The surface this binder covers is a patchwork of helices, strand edges and connecting loops, where exposed hydrophobic side chains lie among charged ones. It belongs to a putative nickel-responsive regulator from Pseudomonadota, and the sequence shown may be only one domain of that protein. The binder is a nanobody of 121 residues. Every structure and binding effect described here is computed, and none has been measured.

Target sequence: MQRMTITLDDDLAAELDAFIERTGALSRSEAIRDLVRTGLANRMDGPEEASCFGVISYAIDQSMRNLASRIPQSRMNRHDQTIASLSVPLDHSTTIDVVVMRGRLGDVSSYAEKLFFERGVLHGNLGLIPVAEDETPHVHHDGEEHPHTHLRVRPAF

Starting nanobody: QVQLVESGGGLVQAGGSLRLSCAASGYTSSIYYMGWFRQAPGKEREGVAAMNLKTGGMLYADSVKGRFTISRDKGKNTVYLQMDSLKPEDTATYYCAASTNKYSFYSLLQWGQGTQVTVSS

Co-folded model of the target and the binder:
């Protein structure tokens, strides 16, 4: 266990105290540990090559785009790394999309960053799920044993 | 907590160039993006260009690709927008903005005061 001393300006200290009161934290130290843990878990920190799934959600309003930059509905969620997708129409020009991708952290993040900058894309959000590959032999119900690659969800990158 | 100071606006003839700068100060460690929006009278504020300060990645609106270039000073929280081949439709108030959102320049924005760019025909 390491002990640390920190100083907070008055505004930040007031925010911390409001957080403690709102959440019922048992101590200032516990609240700080929880906030630091949450902040570290929410960062994009990880090797660019790390395996992950990306869950991407957004609304897109094609009426806000010129005709040359519009994306056909049939291609809205077509990307080489897309595993699953859905589109919910709100009207003739607007959909809510969810896309699940699998890939390297760098590729998934870069794709989302560029998508969210497109005009007419609103409320873009990227959730990352770190994974690792495991190879474990299995015996299928057909009786044949052979190795399978399995994905395991990791707690962090 | 973050202060943004932009400069470099002005009046220029069509086809000319301007360079905007924006310096960030204060608590800057949480900033993921710096860049510019613009707003012409009677129009919505729109994103122009942004840089991911963690990766160096650059983002451009379609209307400015090939004409505008965003850059930064190494080791500083100052970004520049070089605006070349300016057109009358680029006339707007340009706002520097900083975002603490990991994935989107458009979210969690802090704004500068704005600088006027006027392109005459």
């Amino acid at each position: 266990m390491q002990r640390m001393t920190i100083t907070l300006d008055d505004d930040l200290a007031a925010e911390l105290d409001a957080f403690i009161e709102r959440t019922g934290a048992l101590s200032r130290s516990e609240a700080i540990r929880d906030l630091v843990r949450t902040g570290l878990a929410n960062r994009m920190d990880g090797p660019e090559e790390a395996s992950c799934f990306g869950v991407i959600s957004y609304a897109i309003d094609q009426s806000m785009r010129n005709l040359a930059s519009r994306i056909p509905q049939s291609r809205m969620n077509r990307h080489d790394q897309t595993i699953a997708s859905l589109s919910v129409p709100l009207d003739h020009s607007t959909t809510i999309d969810v896309v699940v991708m699998r890939g390297r952290l760098g590729d998934v993040s870069s794709y989302a960053e560029k998508l969210f900058f497109e005009r007419g894309v609103l409320h873009g959000n990227l959730g990352l799920i770190p994974v690792a590959e495991d190879e474990t032999p299995h015996v299928h119900h057909d009786g044949e044993e052979h190795p399978h690659t399995h994905l395991r969800v990791r707690p962090a990158f | 907590q973050v202060q943004l100071v932009e400069s470099g606006g002005g009046l220029v003839q069509a086809g000319g160039s301007l360079r905007l700068s924006c310096a960030a100060s204060g608590y800057t460690s949480s900033i993921y993006y710096m860049g510019w929006f613009r707003q012409a009278p009677g129009k919505e504020r729109e994103g122009v260009a942004a840089m991911n300060l963690k990766t160096g990645g650059m983002l451009y609106a379609d209307s400015v690709k090939g004409r505008f270039t965003i850059s930064r000073d190494k080791g500083k929280n100052t970004v520049y927008l070089q605006m070349d081949s300016l057109k009358p439709e680029d006339t707007a108030t340009y706002y520097c903005a900083a975002s603490t959102n990991k994935y989107s320049f458009y979210s969690l924005l802090q704004w500068g005061q704005g600088t006027q760019v006027t392109v005459s025909s």

Residues are numbered sequentially along each chain, without an antibody numbering scheme. In the starting model, the nanobody's Tyr33 and Asn52 hydrogen-bond to target Glu113, while its Leu59, Phe105 and Tyr106 gather around target Phe117. Binder Tyr103 and Ser104 rest against target Phe116. In the framework, Glu46 forms a salt bridge with target Arg119, and Asp62 lies near the like charge of target Glu118. Each variant is built on, and compared with, the best design so far, called the template. Mutated positions always belong to the nanobody.

The first variant combines Tyr33 to Arg, Leu59 to Ile and Lys102 to Leu, and is predicted to destabilize the complex. In the template, Tyr33 of CDR1 both bonds to and leans on target Glu113, Leu59 of CDR2 lies against target Glu113, Lys114 and Phe117, and Lys102 of CDR3 only grazes target Arg43 and Met44. The variant cannot be placed reliably on the target, so its contacts are unknown and no single mutation can be blamed.

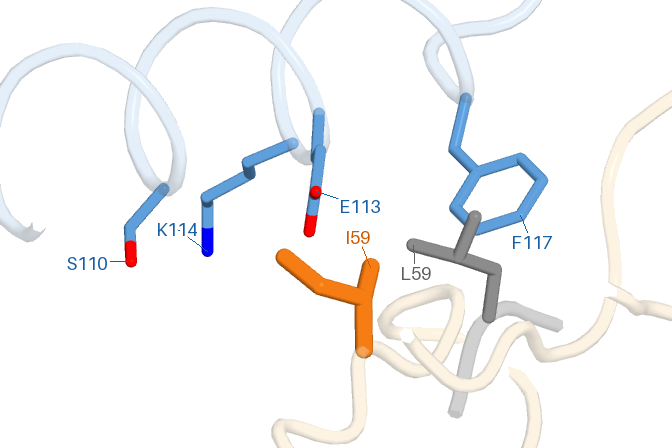
Leu59 to Ile beside target Glu113, Lys114 and Phe117, with the old side chain in gray, the new one in orange and target residues in blue. Throughout, dashed lines are the polar contacts of just the one model drawn; some don't hold up in repeat predictions, and the text doesn't count them.

Asn52 to Asp, in CDR2, is computed to be unfavorable. The asparagine hydrogen-bonds to target Glu113, and no dependable binding geometry emerges without it. Aspartate has nearly the same shape but trades an amide donor for a negative charge, which would be expected to repel the glutamate.

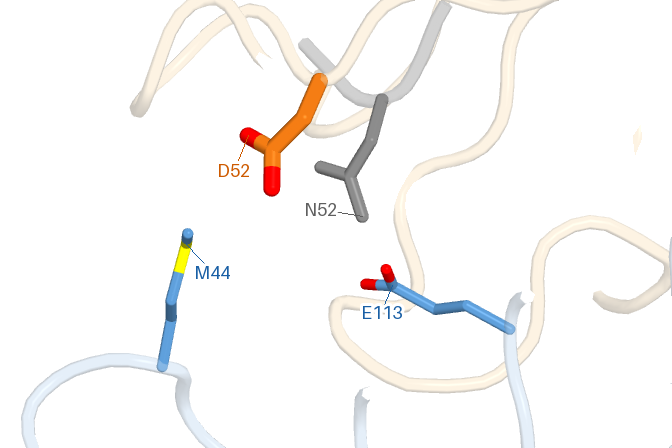
Asn52 to Asp, with target Met44 and Glu113.

Together, Leu59 to Phe, Lys102 to Asn and Tyr106 to Ser are predicted to destabilize the complex. The binding mode again becomes uncertain. Template Tyr106, in CDR3, lies against target Phe117 and hydrogen-bonds to its backbone. Serine may be too short to do either, and phenylalanine may crowd the space Leu59 fills, but these effects cannot be separated from each other or from the change at 102.

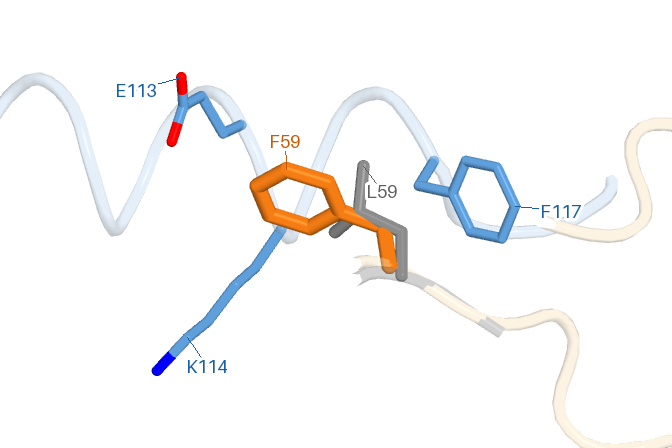
Leu59 to Phe, with target Glu113, Lys114 and Phe117.

Leu59 to Val, made alone, is also computed to be unfavorable. The model no longer settles on a trustworthy arrangement. Valine is shorter and branches closer to the backbone, so it may not span target Glu113, Lys114 and Phe117 as leucine does. Along with the isoleucine and phenylalanine variants, this suggests that shape matters here as well as hydrophobicity.

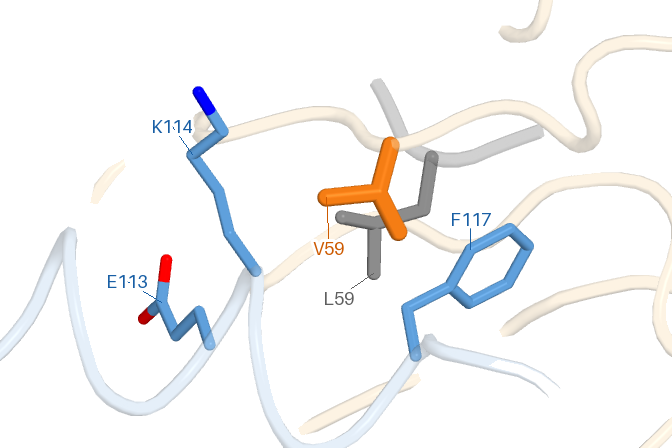
Leu59 to Val, with target Glu113, Lys114 and Phe117.

With Tyr103 to His in CDR3, the prediction is a destabilized complex. The tyrosine lies on target Phe116 and Leu126, whereas the histidine variant has no reliable placement. A smaller, more polar ring probably covers this hydrophobic patch less well.

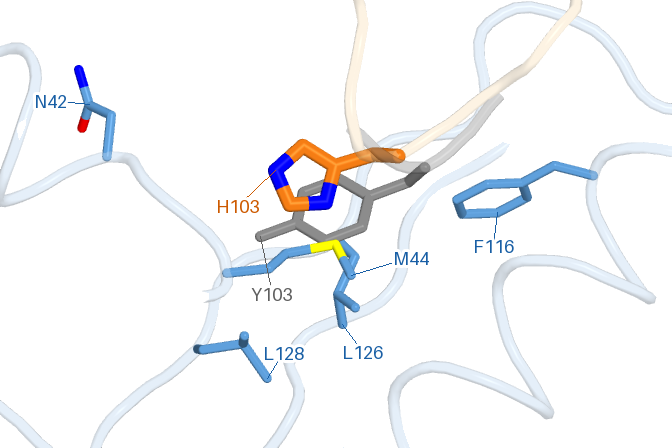
Tyr103 to His, with the variant laid onto the earlier design's pose, near target Met44, Phe116, Leu126 and Leu128.

Pairing Tyr32 to Phe with Gly57 to Arg is predicted to stabilize the complex. In CDR1, Tyr32 only brushed target Arg43, but Phe32 settles against target Asn42, Arg43 and Met44. In CDR2, Gly57 had no lasting contact, while Arg57 forms salt bridges with target Glu48 and Glu113 and rests on Ser110. A long, positive side chain suits this acidic spot, although either mutation could account for the gain. Both enter the template.

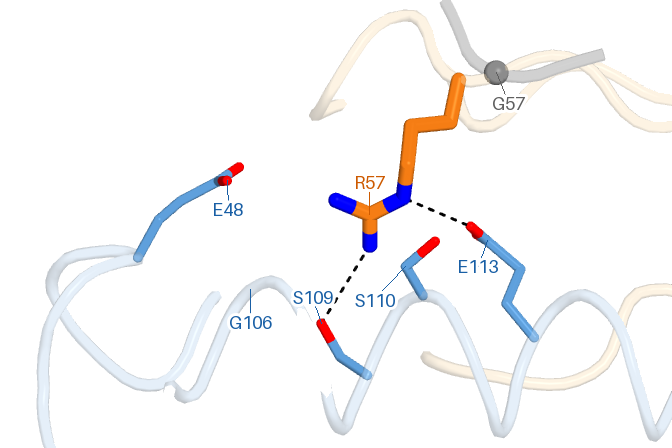
Gly57 to Arg, with target Glu48, Ser109, Ser110 and Glu113.

Ser104 to Asn, in CDR3, is computed to be strongly favorable. Asparagine keeps the contact with target Phe116 and adds a hydrogen bond to the backbone of target Gly124, which its longer amide side chain presumably reaches more easily than serine's hydroxyl. The surroundings adjust: binder Tyr33 stops leaning on Glu113 but keeps its hydrogen bond, and binder Tyr103 leaves Phe116. This single mutation earns the credit and is carried forward.

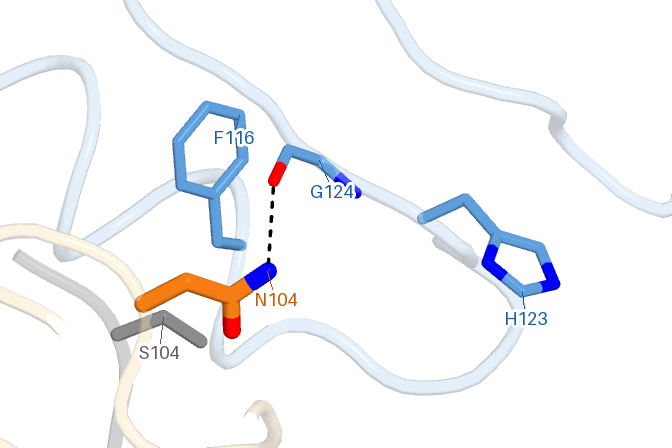
Ser104 to Asn, with target Phe116, His123 and Gly124.

Tyr103 to Met is predicted to destabilize the complex severely. In the current template, the tyrosine nestles among target Met44, Ser109, Leu126 and Leu128 and hydrogen-bonds to Asp45. Methionine loses Leu128 and the bond to Asp45. Binder Phe32 also comes away from target Asn42, Arg43 and Met44, and renewed packing of Tyr33 on Glu113 does not compensate. The tyrosine may therefore help hold neighboring contacts in place.

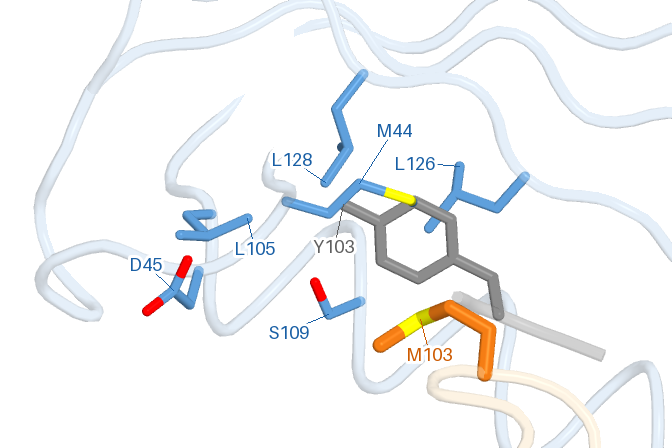
Tyr103 to Met, with target Met44, Asp45, Ser109, Leu126 and Leu128.

Tyr103 to Arg is likewise computed to be highly unfavorable. Arginine retains only target Met44 and Leu126 and, despite its charge, forms no salt bridge with Asp45. Binder Phe32 and Tyr33 shift as they did with methionine. Taken with histidine, these results suggest that the site prefers a large aromatic ring with a hydroxyl at its tip.

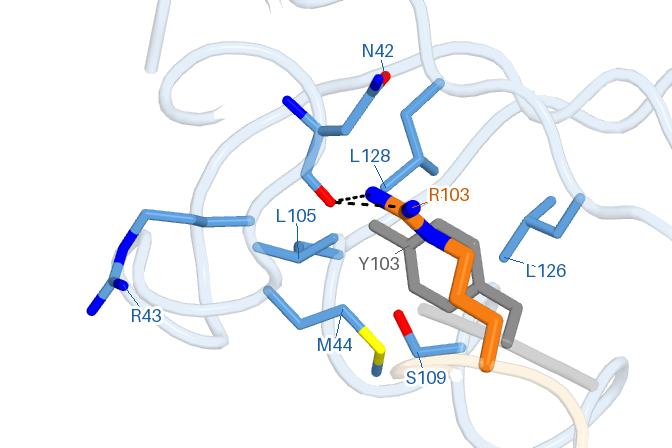
Tyr103 to Arg, with target Met44, Ser109, Leu126 and Leu128.

Lys54 to Arg, in CDR2, is predicted to destabilize the complex. Lysine lies along target Met44, which arginine hardly reaches. The charge is unchanged, so the likelier cause is that the broad guanidinium group fits less well than lysine's slender chain.

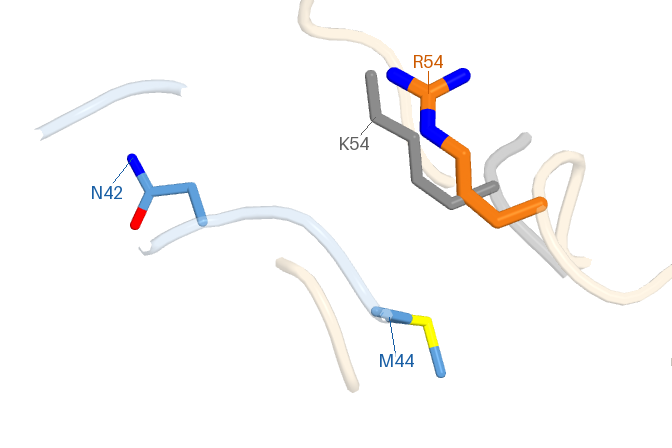
Lys54 to Arg, with target Asn42 and Met44.

For Arg57 to Asn with Tyr103 to Met, the computed effect is very unfavorable. Asn57 hydrogen-bonds to target Glu113 but gives up arginine's salt bridges and its contacts with Ser109 and Ser110. Met103 touches only target Ser109 and Leu126, and binder Phe32 again loses its packing. Since methionine alone already carries a large predicted penalty, the share due to Asn57 is unclear.

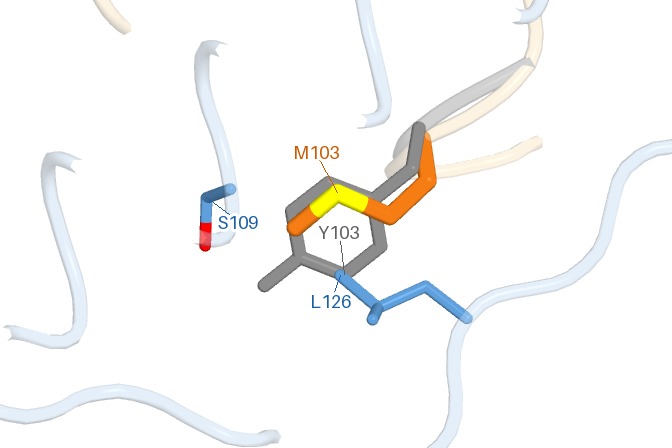
Tyr103 to Met, with the old binder laid onto the new pose, near target Ser109 and Leu126.

Ser29 to Pro, in CDR1, leaves predicted stability essentially unchanged. Serine skims target Asn42, and with proline the binder's backbone hydrogen-bonds to that residue. A bond at the exposed rim may do little more than replace one to water. The template keeps serine.

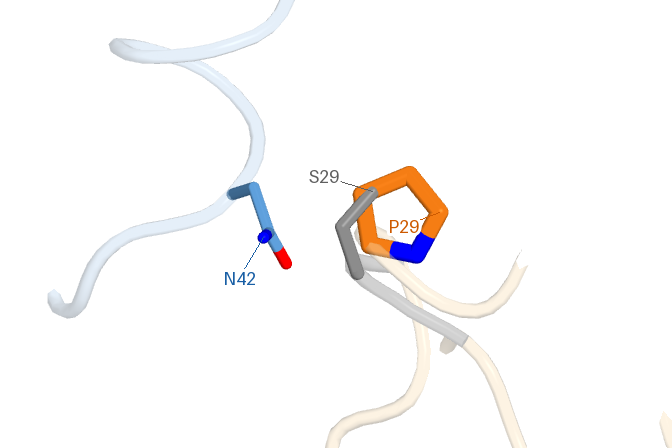
Ser29 to Pro, with target Asn42.

Combining Arg57 to Gln and Tyr106 to Phe is predicted to destabilize the complex markedly. Gln57 merely rests on target Glu113, without the salt bridges or the hydrogen bond to Ser109. Phe106 still lies against target Phe116 and Phe117 but has no hydroxyl to bond to the Phe117 backbone. Binder Phe32 and Lys54 also lose their hold on target Met44. Both mutations remove polar links, and either could drive the decline.

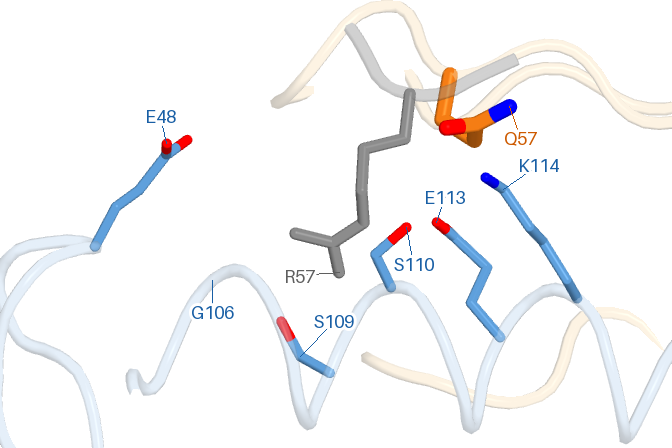
Arg57 to Gln, with target Glu48, Ser109, Ser110 and Glu113.

Tyr33 to Ser carries a large computed penalty and is unfavorable even though it keeps a hydroxyl. The tyrosine hydrogen-bonds to target Glu113, while serine makes no persistent contact, probably because it is too short. Binder Ala50 now meets target Phe117, but Phe32 loses Asn42 and Met44, and Lys54 loses Met44. The ring may thus help position the nanobody as well as deliver its hydroxyl.

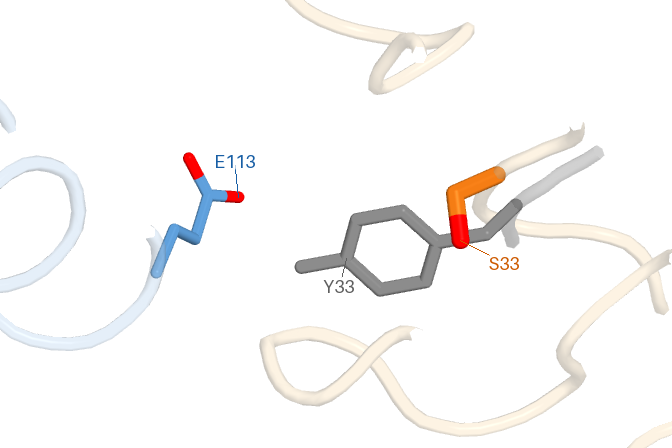
Tyr33 to Ser, with target Glu113.

Ser29 to Leu, Tyr106 to Lys and Leu108 to Asp are jointly predicted to stabilize the complex. Lys106 gives up tyrosine's packing on target Phe116 and its bond to the Phe117 backbone. It still lies along Phe117, and now hydrogen-bonds to the backbone of target Phe116, Glu118 and Val121. An ammonium group suits such a cluster of carbonyl oxygens. Leu29 only grazes target Leu35 and Asn42, and position 108 in CDR3 makes no sustained contact before or after. Lysine is the most plausible contributor, though it is not tested alone. All three mutations are kept.

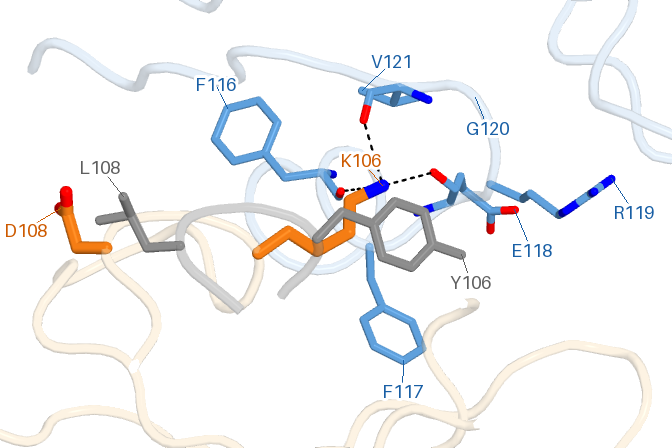
Tyr106 to Lys and Leu108 to Asp, with target Phe116, Phe117, Glu118 and Val121.

This variant is the best design overall. It differs from the start by Leu29, Phe32, Arg57, Asn104, Lys106 and Asp108, is predicted to form a far more stable complex, and has a confidently modelled interface.

Final nanobody: QVQLVESGGGLVQAGGSLRLSCAASGYTLSIFYMGWFRQAPGKEREGVAAMNLKTGRMLYADSVKGRFTISRDKGKNTVYLQMDSLKPEDTATYYCAASTNKYNFKSDLQWGQGTQVTVSS

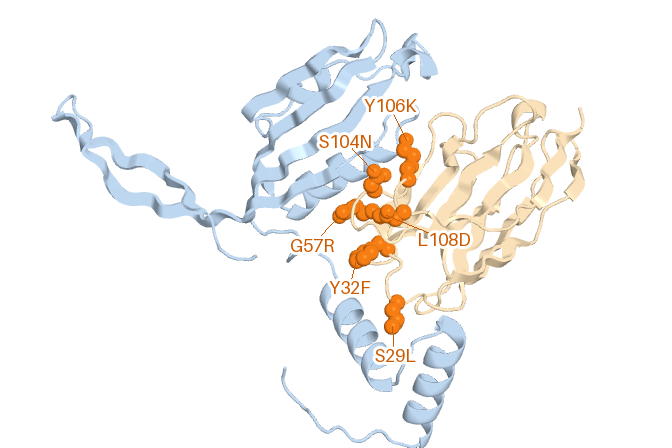
The whole final complex, with the target in pale blue, the binder in pale orange and side chains that differ from the start as orange spheres.

The predictions favor a binder that surrounds target Glu113 with hydrogen-bond donors, Tyr33 and Asn52, and adds a long positive side chain, Arg57, that also reaches target Glu48. They favor nonpolar cover for target Phe117, supplied by Leu59 and the untested Phe105, and for target Met44, supplied by Phe32 and the chain of Lys54. Position 103 is best served by tyrosine, with its ring on target Leu126 and Leu128 and its hydroxyl toward Asp45. Exposed target backbone invites donors of the right length: asparagine at 104 for Gly124 and, less certainly, lysine at 106 for the loop after Phe117.

The predictions argue against an acid at binder position 52, shorter side chains at 33 or 59, arginine at 54, and histidine, methionine or arginine at 103. Variants that neutralize Arg57 also fare poorly, though always alongside another mutation. Position 29, at the rim, appears more forgiving.